Nanobody substitutions at the surface of HPr

The target was HPr, a small phosphocarrier protein of the bacterial phosphotransferase system for sugar uptake.

Target sequence: MIKAPVTIVNKLGLHARAAAKLSAKANEFNSQIQVEKAGRVVDCKSIMSVMMLAASKGTELILHIDGDDAQDAHLALELLIQNRFDEPE

Starting nanobody sequence: EVQLVESGGGLVQAGGSLRLSCAASGFTFPDIEDGWYRQAPGKQRVVVASITSGGYKSYSNSVKGRFTISRDNAKNTVYLQMNSLKPEDTAVYYCAKVVEFDGPDGPPYKMYWGQGTQVTVSS

The two are predicted to dock like this:
Amino acid sequence: MIKAPVTIVNKLGLHARAAAKLSAKANEFNSQIQVEKAGRVVDCKSIMSVMMLAASKGTELILHIDGDDAQDAHLALELLIQNRFDEPE
Amino acid sequence: EVQLVESGGGLVQAGGSLRLSCAASGFTFPDIEDGWYRQAPGKQRVVVASITSGGYKSYSNSVKGRFTISRDNAKNTVYLQMNSLKPEDTAVYYCAKVVEFDGPDGPPYKMYWGQGTQVTVSS
Repeated sequence: MIKAPVTIVNKLGLHARAAAKLSAKANEFNSQIQVEKAGRVVDCKSIMSVMMLAASKGTELILHIDGDDAQDAHLALELLIQNRFDEPE
Repeated sequence: EVQLVESGGGLVQAGGSLRLSCAASGFTFPDIEDGWYRQAPGKQRVVVASITSGGYKSYSNSVKGRFTISRDNAKNTVYLQMNSLKPEDTAVYYCAKVVEFDGPDGPPYKMYWGQGTQVTVSS
């Protein structure tokens, strides 16, 4: 089980497009992947669940990753978030 | 234009079952994810179950093993089979659909909601 903090750094935060990219990346891995904001834990592989967090720029989240590919999943998700979901800002 | 219509709610005794349906019409954009939320009195709306266009199903911990989401693409209808119902399942249940739009900065995504259907589980 990996529990790792990440911070939202893109201007628009976890809006629908960013949530879709996060969920698509998470679905590349077999691990169970959840994301937590302020005690609310949701399935990272569901866009509908991720959007319910309403995370804005600067929000600290916690990734919960459990499975055989958890380290690879963590690296991939962290890179996507830090690269602003491929948004220019 | 676009429409999501829930049906199948009602009053049921604890331990009983209900099947919710969500019929979609008017959508011309690619479907990404369908699902169900619920909102109990005095509480925030929370996700219950979802199914992606690729078939990945997600359930909240409180309903795992009791609820099953499914989709009939020929009918554009998503179902929620609710078994072993408990009084704490009492809520307004909303279906939702996420679709992909084309946009100038890449494809945006939009979520649509139904009007909701009441589910009441008596003890």

The site on HPr was largely helical. One helix presented Ala16, Arg17 and Ala20, and another presented Ser49 among the hydrophobic Ile47, Met48, Met51 and Met52. Nearby lay the polar Asn27, Arg40, Asp43, Lys45 and Ser46. All structures and changes in binding described here were computed, and none was measured.

In the starting model, the nanobody's Glu33, in the first complementarity-determining region (CDR1), sat against HPr Ser46, Ile47 and Met48. CDR2 faced HPr Asp43, Lys45 and Ser46, while CDR3 reached both helices. In the nanobody framework, Tyr37 lay against HPr Met48 and Met52, and Gln44 hydrogen-bonded to HPr Arg40. Each trial altered the best nanobody so far, called the template, and was compared with it.

1. S50H, in CDR2, was predicted to improve binding. The serine had hydrogen-bonded to HPr Ser46. Histidine kept that bond, added one to HPr Ser49 and rested against HPr Ser46 and Met48, suggesting that the larger polar side chain made fuller use of the space. CDR3 also gained packing against HPr Ile47 and Met51. His50 entered the template.

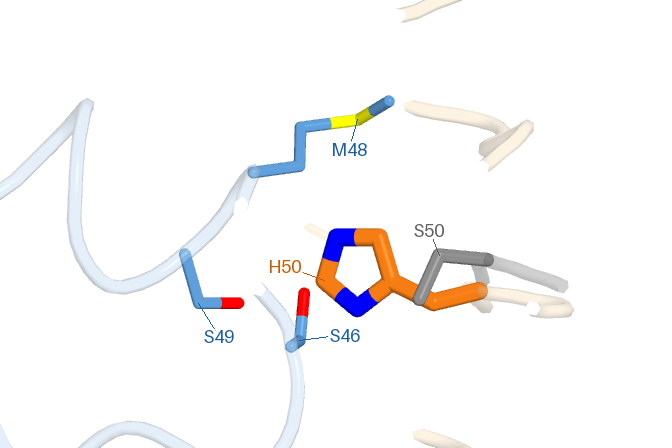
S50H is shown beside HPr Ser46, Met48 and Ser49, with the old side chain gray, the new one orange and target residues blue. Here and below, any dashes link polar atoms that lie close in one sampled model; a bond that most other predictions lack is treated as absent in the text.

2. With P108D, in CDR3, the modelled interaction got stronger. Proline had only grazed HPr Arg17, whereas aspartate formed a salt bridge with it. This pairing of opposite charges probably explained the gain, although the binder's His50 also settled against HPr Ser49. Asp108 was carried forward.

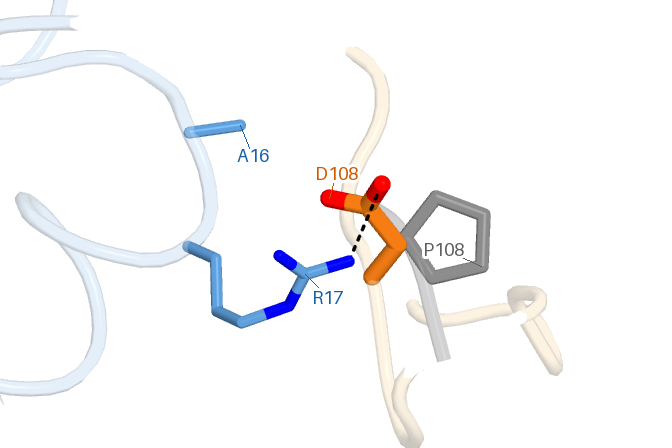
P108D is shown with HPr Ala16 and Arg17.

3. Y109T, in CDR3, was predicted to impair binding severely. The tyrosine had spanned both helices, lying against HPr Ala16, Arg17, Ala20 and Ile47. Threonine merely brushed Ala16 and Ile47, and was presumably too short to cover this mostly nonpolar surface. The binder's His50 and Met111 also lost some packing, and the template kept Tyr109.

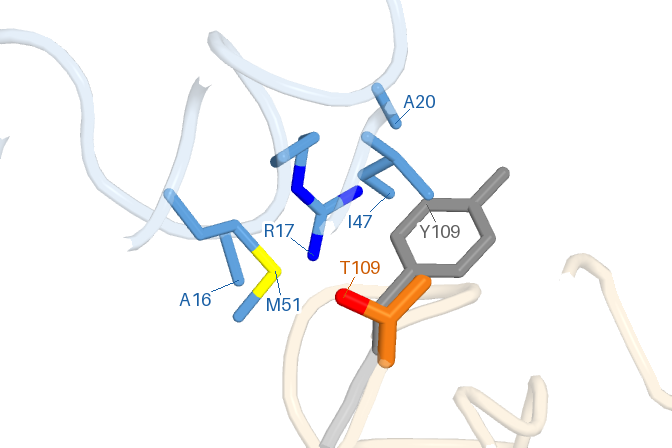
Y109T is shown among HPr Ala16, Arg17, Ala20, Ile47 and Met51.

4. Y109E ranked lower than the template and was set aside. Glutamate still lay against HPr Arg17, Ala20 and Ile47, and both it and the binder's Glu100 formed salt bridges with that arginine. Packing against HPr Ala16 disappeared, however, along with the same His50 and Met111 contacts as before. Complementary charge apparently could not make up for the missing aromatic ring.

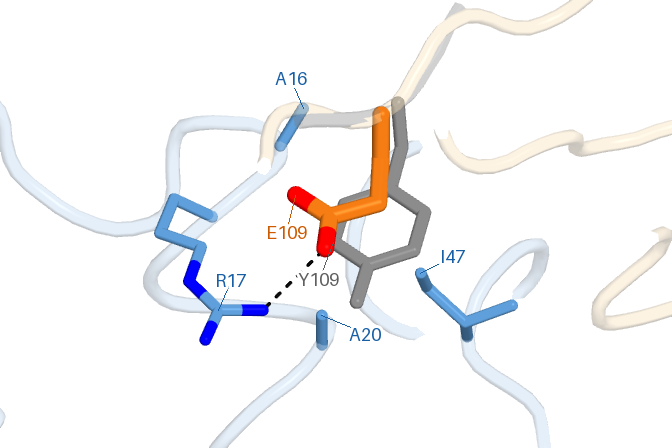
Y109E is shown against HPr Ala16, Arg17, Ala20 and Ile47.

5. E33L, in CDR1, was predicted to destabilize the complex greatly. Glutamate had nestled against HPr Ser46, Ile47 and Met48, hydrogen-bonding to Ser46 and the backbone of Ile47. A carboxylate suits the start of a helix, where backbone amides are exposed, and leucine's side chain cannot accept hydrogen bonds. That was a plausible cause, but the variant could not be placed reliably on HPr, so its contacts were unknown. Glu33 stayed.

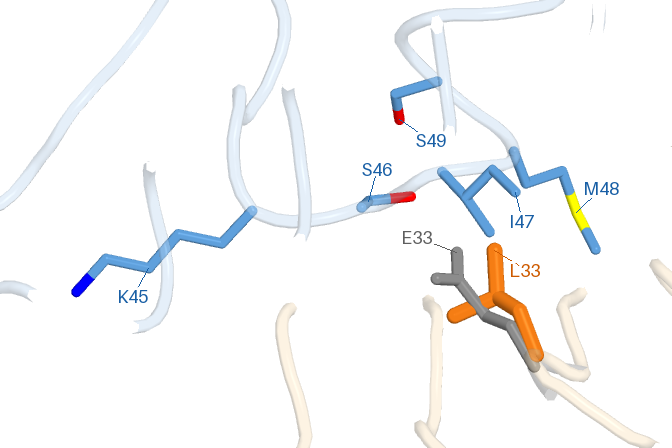
E33L is laid onto the template's pose beside HPr Lys45, Ser46, Ile47, Met48 and Ser49.

6. D105S, in CDR3, left predicted binding essentially unchanged. The aspartate had made only glancing contact with HPr Arg17, and the serine hydrogen-bonded to that residue through its own backbone. The charge at this position seemed to matter little. The substitution was not adopted.

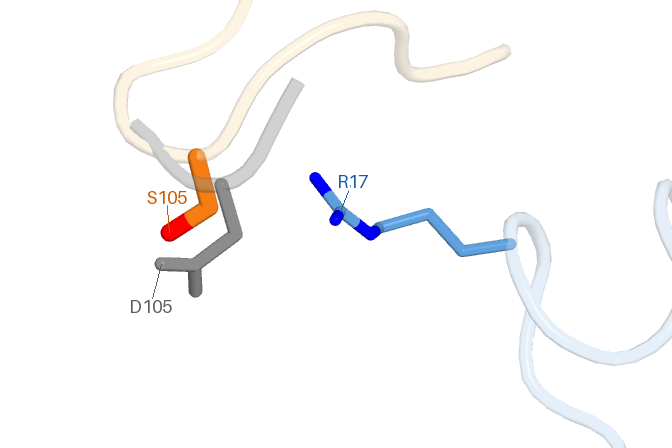
D105S is shown next to HPr Arg17.

7. E33D/D34K/V98W/D105E ranked far lower and was dropped. In the template, Glu33 had bonded to HPr Ser46 and Ile47, and Val98 had rested on HPr Ile47 and Met48, while Asp34 and Asp105 hardly reached the target. The variant gave no dependable binding geometry. A shorter acid at position 33 or a bulky ring at 98 could have spoiled the fit, but no single substitution could be blamed.

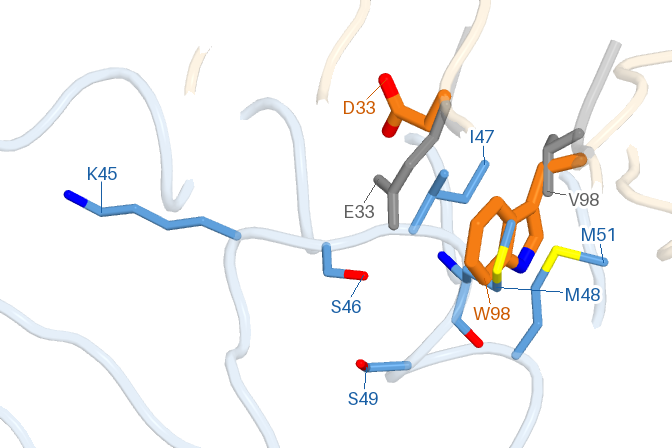
E33D and V98W are laid onto the template's pose near HPr Lys45, Ser46, Ile47, Met48, Ser49 and Met51.

8. Y56R, in CDR2, ranked about level with the template, which stayed as it was. Tyrosine had hydrogen-bonded to HPr Asp43 and lain against Asp43 and Lys45. Arginine only skimmed HPr Asn27, and the binder's His50 lost its packing against HPr Ser46 and its bond to Ser49. The contacts did not explain why these losses cost so little.

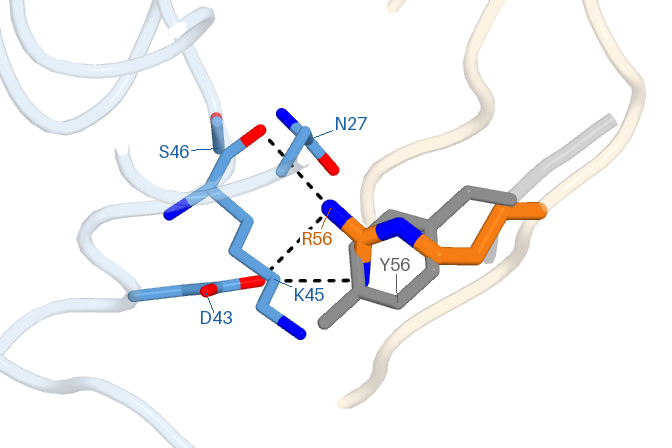
Y56R is shown with HPr Asn27, Asp43, Lys45 and Ser46.

9. H50S/T52S/Y56R/G103T was predicted to stabilize the complex and became the template. This time Arg56 formed a salt bridge with HPr Asp43 and lay along HPr Lys45. In CDR3, Thr103 hydrogen-bonded to HPr Arg17 where glycine had made no lasting contact, and the backbone of the binder's Gly106 also bonded to that arginine. The restored Ser50 scarcely met HPr Ser46, giving up the histidine's contacts, and binder position 52 had no consistent partner before or after. Since Y56R alone had been neutral, the gain belonged to the combination. The smaller residue at position 50 may have let Arg56 sit differently, but no variant isolated that effect.

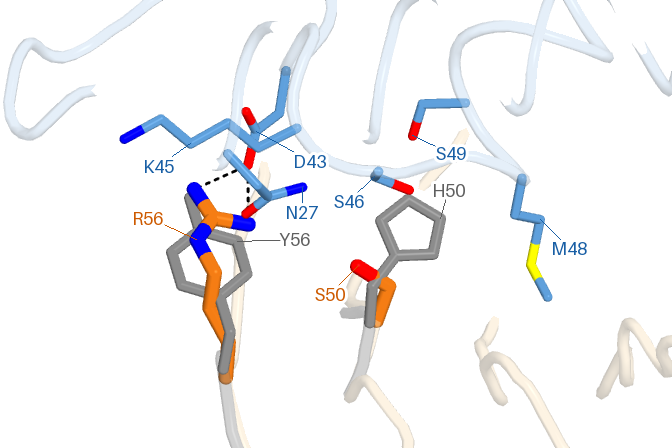
Y56R and H50S are shown with HPr Asn27, Asp43, Lys45, Ser46, Met48 and Ser49.

10. G106Y was expected to hurt binding and was not kept. Tyrosine leaned on HPr Arg17, but the hydrogen bonds to that arginine from binder positions 103, 106 and 107 were lost. New packing elsewhere, against HPr Ile47, Ser49 and Met52, did not compensate. Glycine permits backbone angles that other residues resist, so it may have let the loop fold around the arginine.

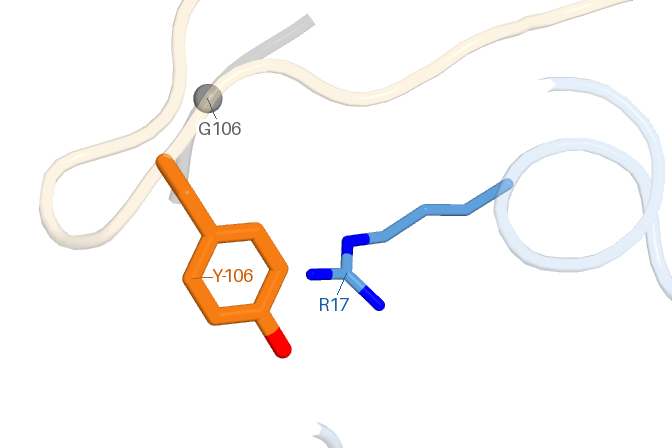
G106Y is shown beside HPr Arg17.

11. R56W made the modelled interaction much weaker. The salt bridge to HPr Asp43 and the packing against HPr Lys45 both vanished, and tryptophan found no stable partner. Its rigid, uncharged ring seemed poorly matched to this polar patch, and the template retained Arg56.

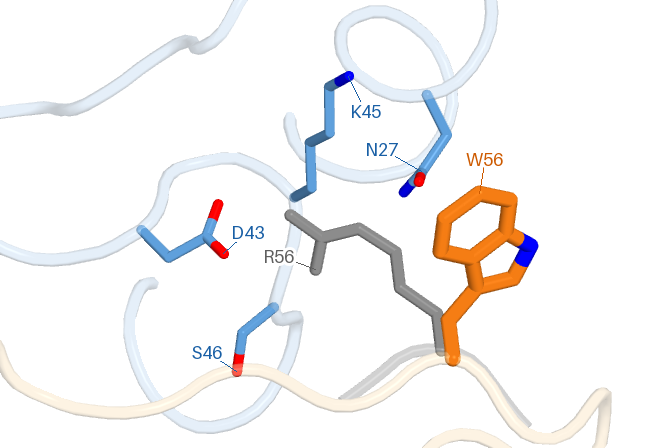
R56W is shown near HPr Asn27, Asp43, Lys45 and Ser46.

12. R56K was predicted to impair binding and was discarded. Lysine preserved the positive charge but not the bridge to HPr Asp43. It instead hydrogen-bonded to HPr Asn27 and came close to the like-charged HPr Lys45. Charge alone therefore appeared insufficient, and arginine's broad guanidinium group was probably better able to engage the aspartate in this template.

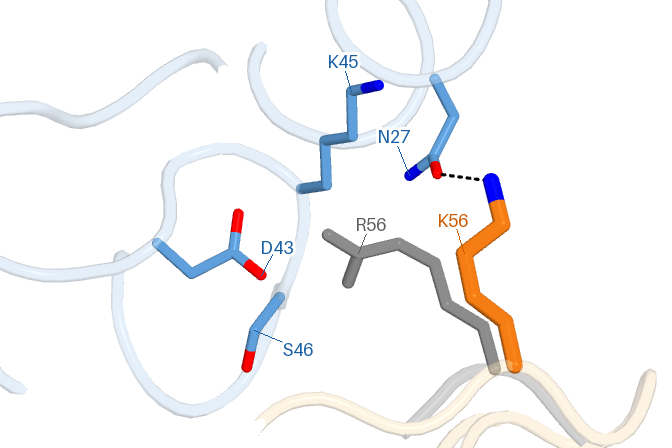
R56K is shown with HPr Asn27, Asp43, Lys45 and Ser46.

13. R56G ranked far lower, so Arg56 again remained. With no side chain, the position lost its hold on HPr Asp43 and Lys45 and made no persistent contact in exchange. This suggested that the arginine's interactions were valuable in themselves, although extra flexibility in CDR2 could also have contributed.

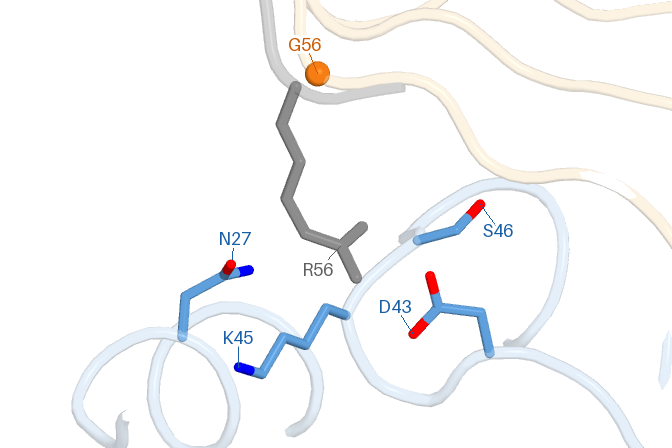
R56G is shown facing HPr Asn27, Asp43, Lys45 and Ser46.

14. V98K, in CDR3, was expected to hurt binding badly. Valine had sat against HPr Ile47, Met48 and Met51, in the hydrophobic middle of the site. No trustworthy arrangement emerged for the variant, so the likely cost of burying a long, charged side chain there remained an inference. Val98 was retained.

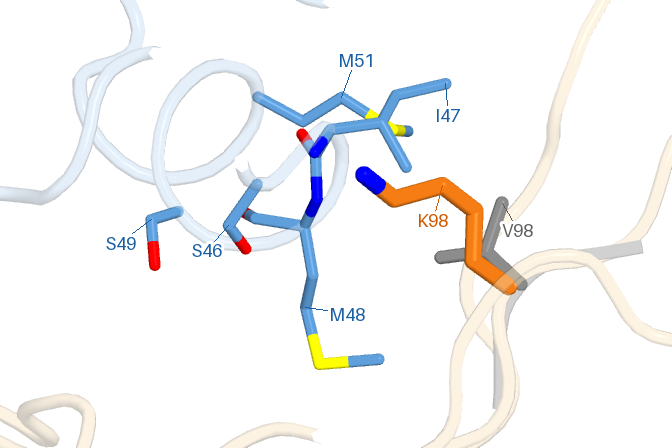
V98K is laid onto the template's pose among HPr Ser46, Ile47, Met48, Ser49 and Met51.

15. T103D/G106S/D108G/Y109G was predicted to destabilize the complex greatly and was not carried forward. Each replaced residue had touched HPr Arg17, and Tyr109 had also covered HPr Ala16, Ala20 and Ile47. The variant's placement was too uncertain to reveal new contacts. The result agreed with the earlier losses at position 109, but could not be assigned to that substitution alone.

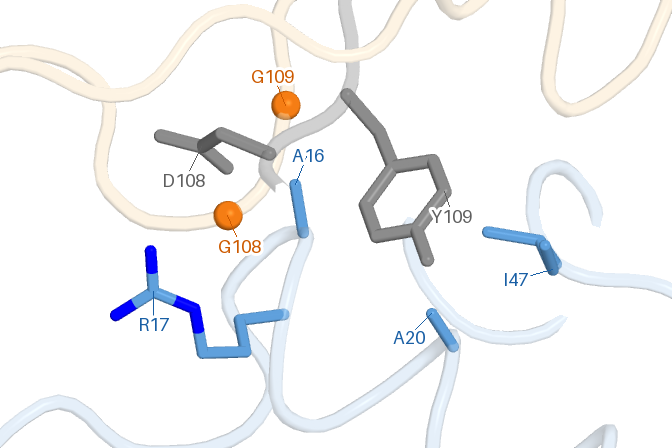
Y109G and D108G are shown with HPr Ala16, Arg17, Ala20 and Ile47.

16. With Y109A, the modelled interaction became far weaker. Alanine reached HPr Ala16 but no longer covered Arg17, Ala20 or Ile47. The binder's Thr103 and Gly106 also lost their bonds to HPr Arg17, hinting that the ring supported the surrounding loop. Added packing from CDR1 and the framework did not offset this, and Tyr109 stayed.

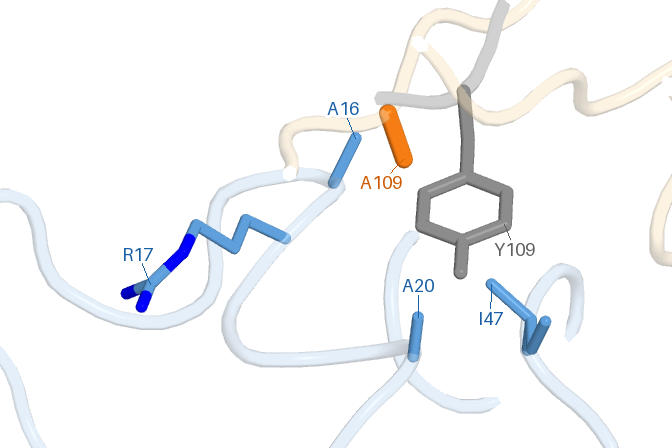
Y109A is shown against HPr Ala16, Arg17, Ala20 and Ile47.

17. G106T ranked lower and left the template unchanged. Threonine exchanged the glycine's backbone hydrogen bond to HPr Arg17 for packing, and the binder's Thr103 lost its bond there too. Elsewhere in the binder, Ala96 and Met111 lost methionine contacts, while Val47 gained packing against HPr Ser49 and Ser50 bonded to HPr Ser46. As with tyrosine, a side chain at position 106 seemed to disturb the loop's hydrogen bonding.

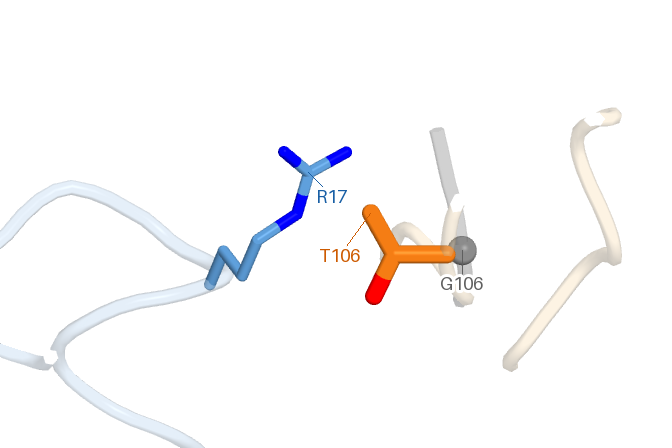
G106T is shown next to HPr Arg17.

The best design overall was the template from trial 9, which ranked far higher than the start in predicted binding. It carried T52S/Y56R/G103T/P108D, with position 50 back at serine.

Final nanobody sequence: EVQLVESGGGLVQAGGSLRLSCAASGFTFPDIEDGWYRQAPGKQRVVVASISSGGRKSYSNSVKGRFTISRDNAKNTVYLQMNSLKPEDTAVYYCAKVVEFDTPDGPDYKMYWGQGTQVTVSS

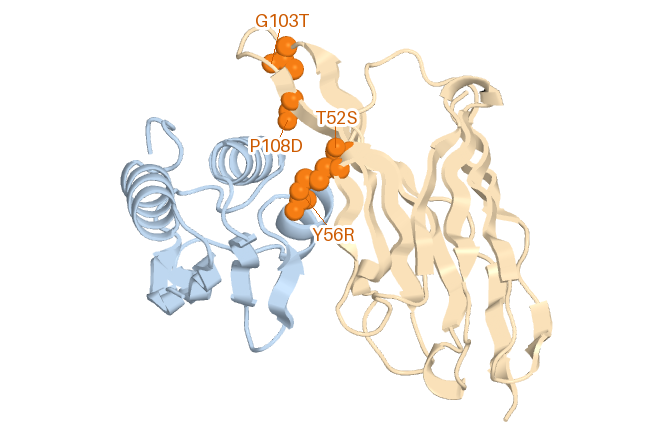
The whole final complex is shown with HPr pale blue, the nanobody pale orange and the side chains that differ from the start as orange spheres.

The predictions favored a binder that covered HPr's hydrophobic patch and met the surrounding polar groups with well-placed partners. Coverage came from a large aromatic residue at binder position 109, bridging the helices, and a compact nonpolar one at 98. The binder's Tyr37, Ala96, Met111 and Trp113 added packing against the target's methionines, though these positions were never varied. Among polar residues, the models favored glutamate at binder position 33, bonded to HPr Ser46 and the adjoining backbone, and, in the final setting, arginine at 56, paired with HPr Asp43. Around HPr Arg17 they preferred aspartate to proline at binder position 108, although its salt bridge had given way to packing in the final model. They also favored glycine at 106, within a loop whose backbone and Thr103 supplied hydrogen bonds.

The predictions argued against shrinking Tyr109 or trading its ring for a charge, placing lysine at 98 or leucine at 33, and adding bulk at 106. Once Arg56 had paired with HPr Asp43, they also disfavored replacing it, even with lysine.